The target is a calmodulin-dependent protein kinase from Gigaspora margarita, possibly a single domain of it.

Target sequence: MFNKELLSDVSNDNILRLLYHASIDLEDSEEINEIGCYYQNGIGIEKDEHKAFIHYLKSSEMGSSKGTFQVGYCYENGIDVKKDEAMAFTYYQKSANMGNSKGTFQVGYCFENGIGTKKDEQKAFIYYQQSAEMVSRVG

Starting nanobody binder, numbered sequentially along the chain: EVQLVESGGGLVQAGESLRLSCAASGSLIGFNNAGWYRQPPGKQREGVAAIMFYGSELYAESVKGRFAISKANAKNTVYLQMNSLRPEDTAVYYCKVSKRGRDYWGQGTQVTVSS

In silico complex, binder last:
Amino acid sequence: MFNKELLSDVSNDNILRLLYHASIDLEDSEEINEIGCYYQNGIGIEKDEHKAFIHYLKSSEMGSSKGTFQVGYCYENGIDVKKDEAMAFTYYQKSANMGNSKGTFQVGYCFENGIGTKKDEQKAFIYYQQSAEMVSRVG
Amino acid sequence: EVQLVESGGGLVQAGESLRLSCAASGSLIGFNNAGWYRQPPGKQREGVAAIMFYGSELYAESVKGRFAISKANAKNTVYLQMNSLRPEDTAVYYCKVSKRGRDYWGQGTQVTVSS
Repeated sequence: MFNKELLSDVSNDNILRLLYHASIDLEDSEEINEIGCYYQNGIGIEKDEHKAFIHYLKSSEMGSSKGTFQVGYCYENGIDVKKDEAMAFTYYQKSANMGNSKGTFQVGYCFENGIGTKKDEQKAFIYYQQSAEMVSRVG
Repeated sequence: EVQLVESGGGLVQAGESLRLSCAASGSLIGFNNAGWYRQPPGKQREGVAAIMFYGSELYAESVKGRFAISKANAKNTVYLQMNSLRPEDTAVYYCKVSKRGRDYWGQGTQVTVSS
């Protein structure tokens, strides 16, 4: 019902194509994450933080490190859910363990600032160094 | 005390290019997501492009392939490269950045594309 009404009322081809692809290919966690991003930012569709979070959570459950990171971001900032720094830290760690460089950086940030964990500058430095190494190997 | 400054707008002819810049300063240094939004004459503001802090780029269909969003982290600046401009791209363009779950808007820059 929602997808049907959305298809009839929305003229944004990008989001419509993503919704069709995600509905057909339930194994594409990155497309589901991208749909969340469109909802979060209101690009070509009306901003909807609840739909953004639902898509991020589903993407994360399907093994997307980007989706996992986004769930952590939602908990850190109270997007669609009550702000919960412990939960944010848990999801950022999960994203980092999946090899996501932004998740790794954000774990360092959490240690530096005591977000969802005890402040620990030595661990922060280690995670920042790991994140920087991940980015420098791109090439 | 402010905080987002857009620049690069102006009057151009159809088919020409412009590059918009949005520089963050002060408390907005280290923003997460950023985007460009536009308000055409007599119409509601619409999202044009956004960049997630992990680098993914989002585009409205009407600008895909013609516009490119980018970010210079060292300069805390977001850009919108607008190629092959059309009269329907005429609008006030606004930069938006997100930090700690809050959105912050620039003052807007006028882009006018004459036929």

Nothing here is measured: all structures and effects on binding are computed predictions.

Problem: What is the predicted effect of changing the binder's Gly101 to Asn and Asp103 to Tyr?

Solution: Negative, and strongly so. In the starting design, these CDR3 residues make a backbone hydrogen bond to target Asn77 and a salt bridge to target Lys47, respectively. Tyrosine cannot supply that charge, but the candidate has no reliable pose, so neither change can be singled out.

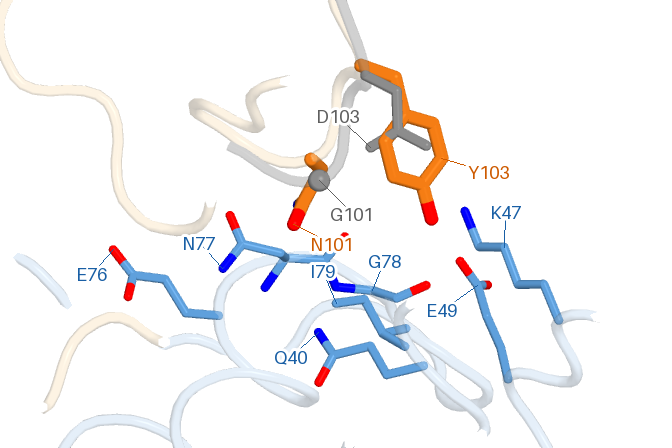
Gly101 to Asn and Asp103 to Tyr, overlaid on the earlier pose near target Lys47 and Asn77, with old side chains gray, new ones orange and target residues blue. Here and below, any dashes link polar atoms that lie close in one sampled model; some don't hold up in repeat predictions, and the text doesn't count them.

Problem: Should Arg100 to Gly be considered a predicted gain-of-binding change?

Solution: Yes, a large gain, making this the current lead. The CDR3 arginine hydrogen-bonds to target Tyr109, whereas glycine only grazes target Tyr73 and Asn77. Binder Glu61 also leaves the like-charged target Asp13. Less repulsion or a more flexible loop may outweigh the lost bond.

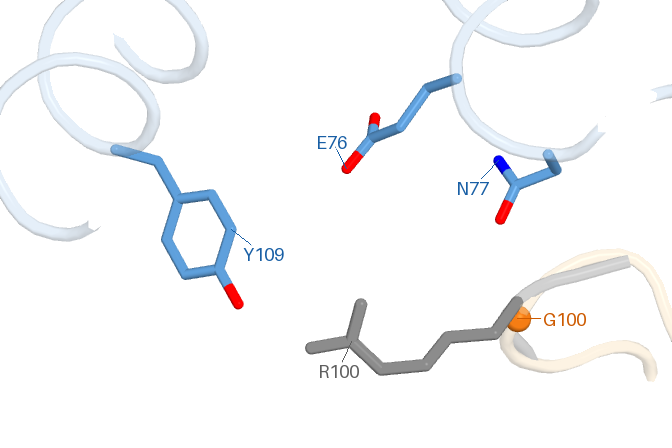
Arg100 to Gly, beside target Glu76, Asn77 and Tyr109.

Problem: Is combining Ile29 to Ser, Gly30 to Arg and Ser98 to Asp a predicted upgrade?

Solution: Yes, an upgrade, and all three carry forward. None of the old residues touches the target steadily. In CDR1, Ser29 still does not, but Arg30 rests against target Phe105. In CDR3, Asp98 packs against target Tyr73 and hydrogen-bonds to it, a natural pairing of carboxylate and hydroxyl. The binder's Gly100 backbone also bonds to Tyr73, and its Asn32 to target Gln70. Credit belongs to the set.

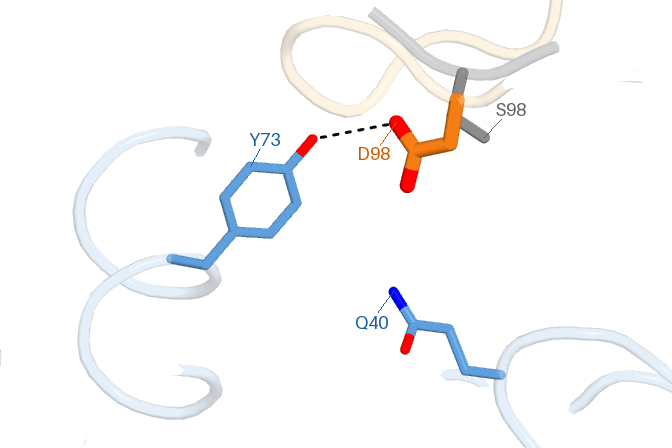
Ser98 to Asp, beside target Gln40 and Tyr73.

Problem: True or false: together, Arg30 to Thr, Tyr54 to His and Leu58 to Val alter the current lead's predicted binding very little.

Solution: False; it deteriorates. Thr30 loses target Phe105. In CDR2, His54 stays against target Lys66 but trades a hydrogen bond with target Asn33 for one with Gln70, which binder Asn32 releases. Val58 keeps leucine's partners, target Cys37, Tyr38 and Ile43. The cost cannot be apportioned from this candidate alone.

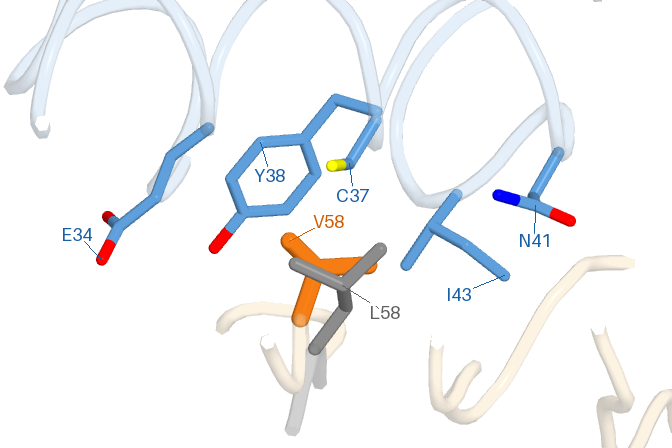
Leu58 to Val, beside target Cys37, Tyr38 and Ile43.

Problem: What is the predicted binding outcome of Leu58 to Ser with Asp103 to Glu?

Solution: A large reduction. Glu103 preserves the salt bridge to target Lys47, while Ser58 retains target Tyr38 and Ile43 but loses Cys37. A small polar residue probably covers this hydrophobic patch poorly, though the longer acid may also contribute.

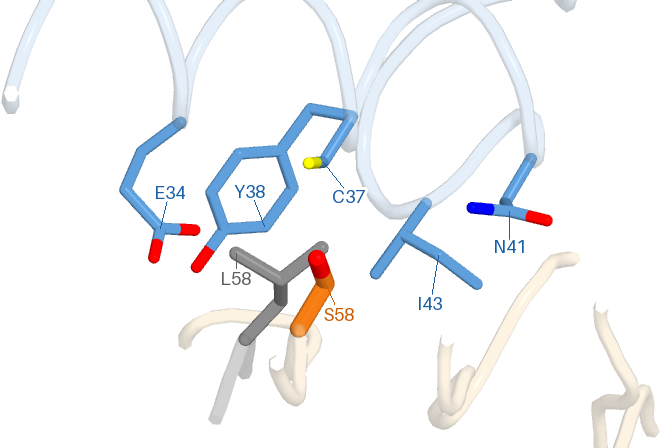
Leu58 to Ser, beside target Cys37, Tyr38 and Ile43.

Problem: What effect on binding is expected from Tyr59 to Ile with Asp98 to Arg?

Solution: A sharply negative one. In the current lead, the backbone of CDR2's Tyr59 bonds to target Asn14, and Asp98 engages target Tyr73. Arginine reverses the charge and cannot accept aspartate's hydrogen bond, a plausible cause, but no dependable pose emerges to confirm it.

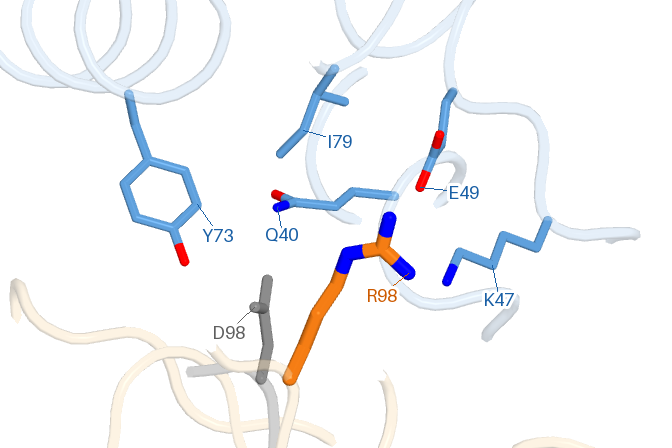
Asp98 to Arg, overlaid on the earlier pose near target Gln40, Lys47 and Tyr73.

Problem: Does Phe53 to Leu count as a gain in modelled binding?

Solution: No, it loses heavily. This CDR2 ring lies against target Phe69 and Lys102, and leucine reaches only Phe69. The pose shifts, parting binder Leu58 from target Ile43 and undoing Asp98's packing on target Tyr73. A broad aromatic face seems to help seat the whole binder.

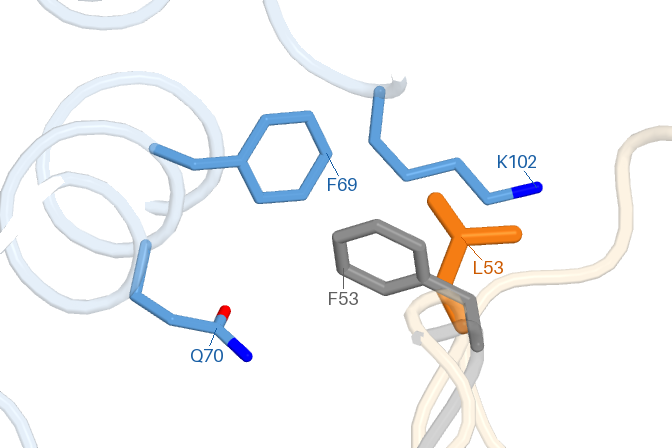
Phe53 to Leu, beside target Phe69, Gln70 and Lys102.

Problem: Is Met52 to Tyr with Asp98 to Ile expected to be an upgrade?

Solution: No, a steep downgrade. Met52 in CDR2 packs against target Cys37, where a rigid ring may not fit, and isoleucine cannot reproduce Asp98's hydrogen bond to target Tyr73. Without a trustworthy pose, both explanations remain guesses.

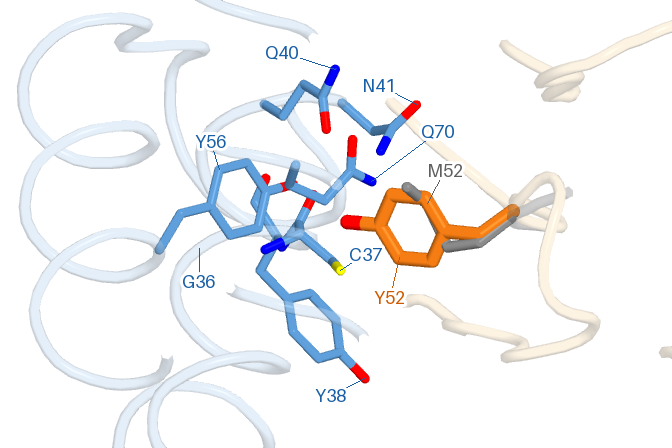
Met52 to Tyr, overlaid on the earlier pose near target Cys37, Gln40 and Asn41.

Problem: True or false: Met52 to Ala makes little difference to predicted binding.

Solution: False; it deteriorates greatly. Alanine still touches target Cys37, but binder Asn32 loses target Gln70 and Tyr73, and binder Tyr54 moves from target Asn33 toward Phe69, Asn100 and Lys102. Methionine's length may fill space that keeps the neighboring loops in position.

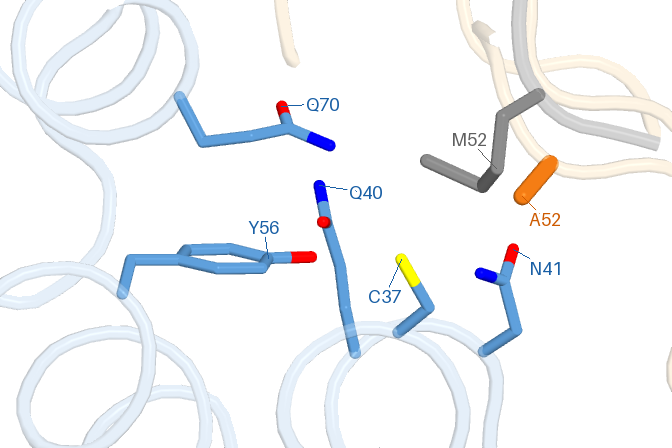
Met52 to Ala, beside target Cys37, Gln40 and Gln70.

Problem: What is the computed binding outcome of Asp103 to Tyr alone?

Solution: A large reduction. The salt bridge to target Lys47 disappears, and tyrosine merely brushes Lys47 and Glu49. Binder Asn32 also loses its bond to target Gln70. The charge pair appears to anchor CDR3, and its loss could suffice to explain the first candidate.

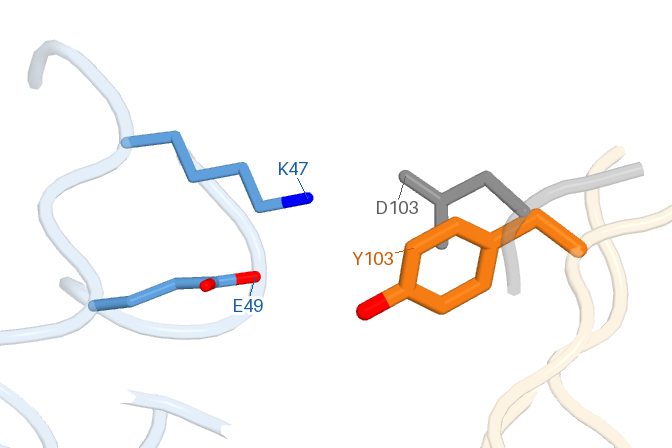
Asp103 to Tyr, beside target Lys47 and Glu49.

Problem: How is Leu58 to Asp predicted to affect binding?

Solution: Negatively, by a wide margin. Leucine's fit against target Cys37, Tyr38 and Ile43 gives way to no convincing pose at all. Burying a carboxylate against nonpolar side chains is costly, which probably explains the result.

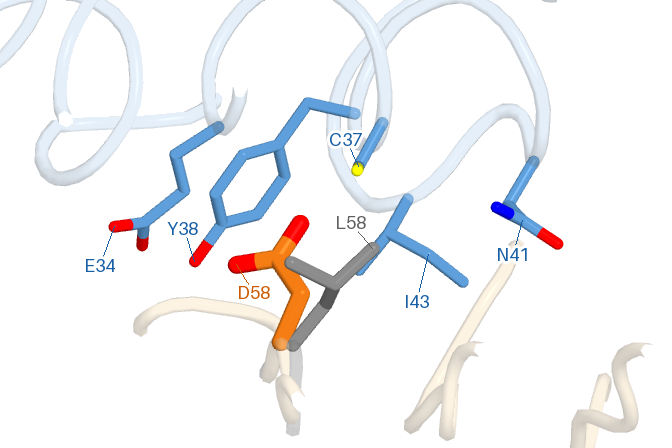
Leu58 to Asp, overlaid on the earlier pose near target Glu34, Cys37, Tyr38 and Ile43.

Problem: Should Asp98 to Asn with Gly101 to Pro be considered a predicted gain?

Solution: No, a severe loss. Asn98 keeps the hydrogen bond to target Tyr73 but not the packing. Pro101 loses glycine's backbone bond to Tyr73 and only skims target Asn77. The pose shifts, and binder Asn32 leaves target Gln70 and Tyr73. Proline's rigidity and missing amide hydrogen could be responsible, as could the lost charge.

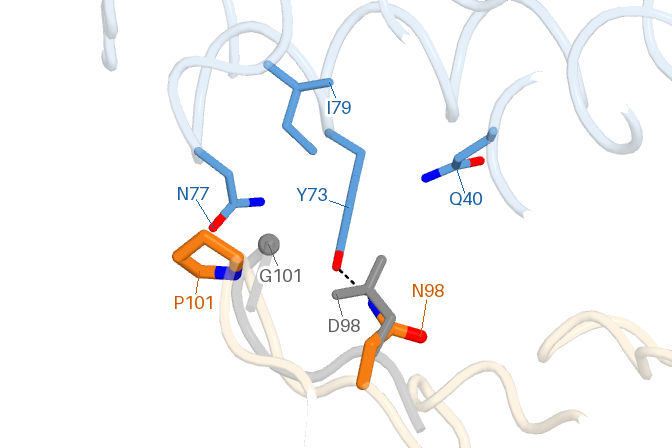
Asp98 to Asn and Gly101 to Pro, beside target Gln40, Tyr73 and Asn77.

Problem: Is Asn32 to His with Ala50 to Pro a modelled upgrade?

Solution: No, a major downgrade. CDR1's Asn32 bonds to target Gln40 and Gln70 and leans on Tyr73, while CDR2's Ala50 fits against target Asn41 and Ile43. The candidate's placement is unresolved. Histidine may crowd the polar site, or proline may distort the strand.

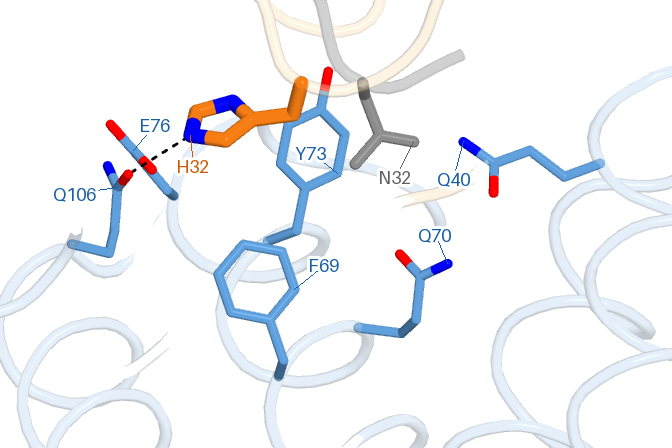
Asn32 to His, beside target Gln40, Gln70 and Tyr73.

Problem: True or false: Leu58 to Val alone barely moves predicted binding.

Solution: False; it deteriorates, though less than with aspartate. Valine keeps target Tyr38 and Ile43 but here misses Cys37, and binder Asn32 swaps its bond to target Gln70 for one to Tyr73. Reach seems to matter as well as hydrophobicity, and this change may account for the earlier setback involving valine.

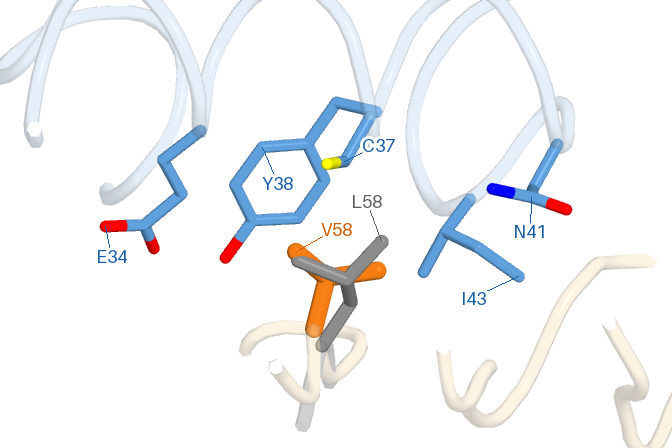
Leu58 to Val on its own, beside target Cys37, Tyr38 and Ile43.

Problem: What binding outcome is predicted for Asn32 to Gln, Tyr59 to Asp and Gly100 to Ile together?

Solution: A large reduction. Gln32 has no steady contact where asparagine held target Gln40, Gln70 and Tyr73. Asp59 loses the backbone bond to target Asn14, and Ile100 the one to Tyr73. Binder Asp98 and Gly101 also release Tyr73. The network around that tyrosine unravels, though no single change can be blamed.

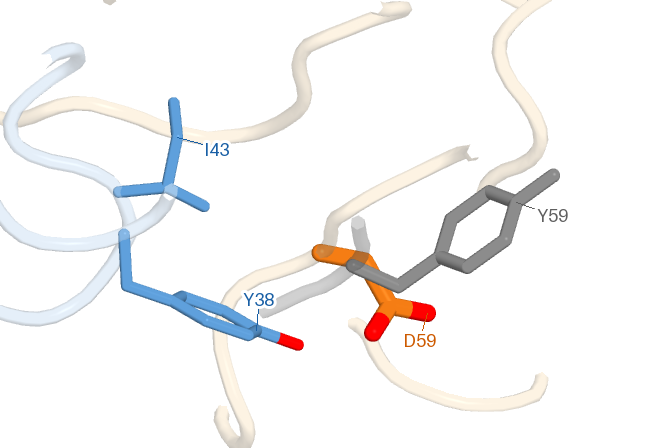
Tyr59 to Asp, beside target Tyr38 and Ile43.

Problem: What is the expected effect on binding of Asn33 to Leu, Phe53 to Leu and Tyr54 to Phe?

Solution: Strongly negative, with no credible pose. The binder's Asn33, in CDR1, only grazes target Gln40 and Asn41. Phe54 lacks the hydroxyl for bonding to the target's own Asn33, and Leu53 removes the ring against target Phe69 and Lys102. The Leu53 change is harmful alone, so little can be concluded about the others.

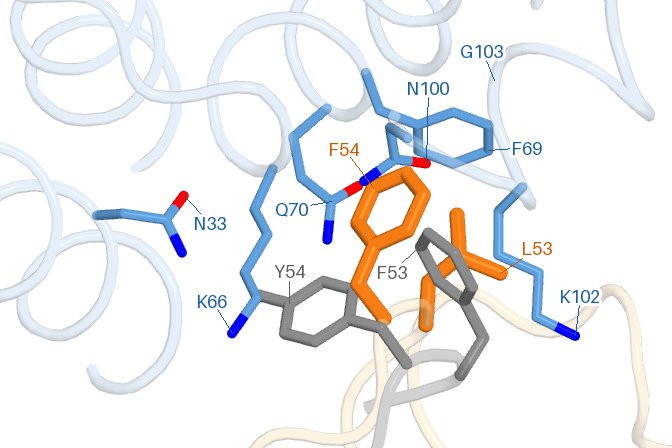
Tyr54 to Phe and Phe53 to Leu, overlaid on the earlier pose near target Asn33, Lys66, Phe69 and Lys102.

Problem: Should Asn33 to Ser with Tyr54 to Trp be considered a predicted gain-of-binding pair?

Solution: Yes, it gains, and becomes the current lead. Ser33 turns a glancing contact into a hydrogen bond with target Asn41. Trp54 gives up the bond to target Asn33 but spreads its larger ring across target Cys37, Lys66 and Gln70. New backbone bonds join binder Gly47 to target Gly44 and binder Tyr59 to target Tyr38. Either change, or both, may drive the gain.

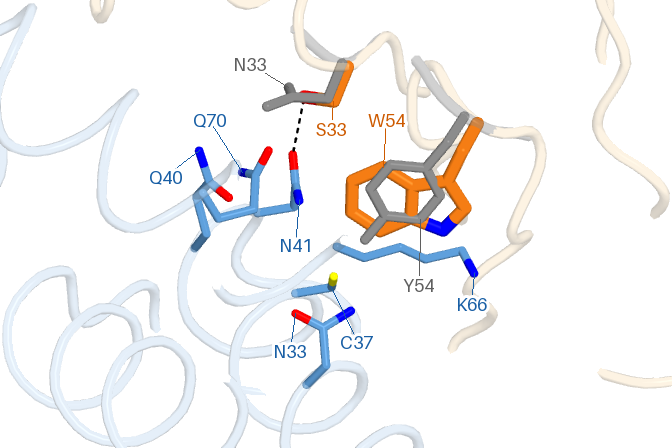
Tyr54 to Trp and Asn33 to Ser, beside target Cys37, Asn41, Lys66 and Gln70.

That candidate is the best overall, with a confidently modelled interface and predicted binding far better than the start. It carries Ser29, Arg30, Ser33, Trp54, Asp98 and Gly100.

Final sequence: EVQLVESGGGLVQAGESLRLSCAASGSLSRFNSAGWYRQPPGKQREGVAAIMFWGSELYAESVKGRFAISKANAKNTVYLQMNSLRPEDTAVYYCKVDKGGRDYWGQGTQVTVSS

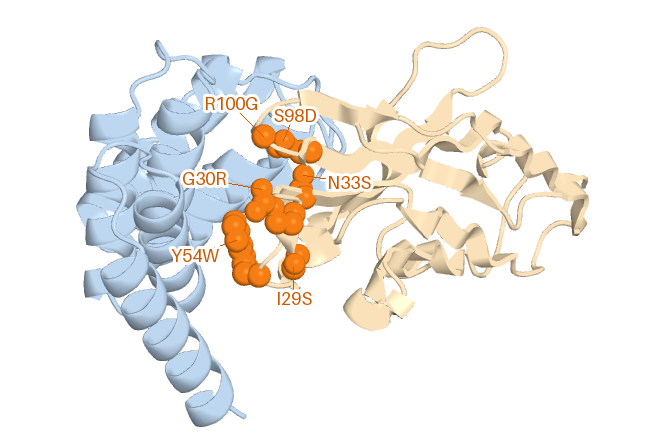
The final complex, with the target pale blue, the binder pale orange and side chains that differ from the start as orange spheres.

The predictions favor a binder that covers the target's Cys37, Tyr38 and Ile43 with well-sized hydrophobic side chains, Met52 and Leu58, supported by Ala50 and framework Tyr37. They favor aromatic rings next door: Phe53 against target Phe69 and Lys102, and Trp54, which arrives together with Ser33, against target Lys66 and Gln70.

Around target Gln40, Asn41, Gln70 and Tyr73, the preferred binder residues are short and polar: Asn32, Ser33 and Asp98. Glycines at binder positions 100 and 101 offer their backbone to target Tyr73, and Asp103 pairs with target Lys47.

The clearest things to avoid are shrinking binder positions 52 or 58, charging 58, losing the ring at 53, replacing the acid at 103 with tyrosine, and keeping arginine at 100. Added bulk or proline near target Tyr73 also looks unfavorable, although that evidence comes from combined changes.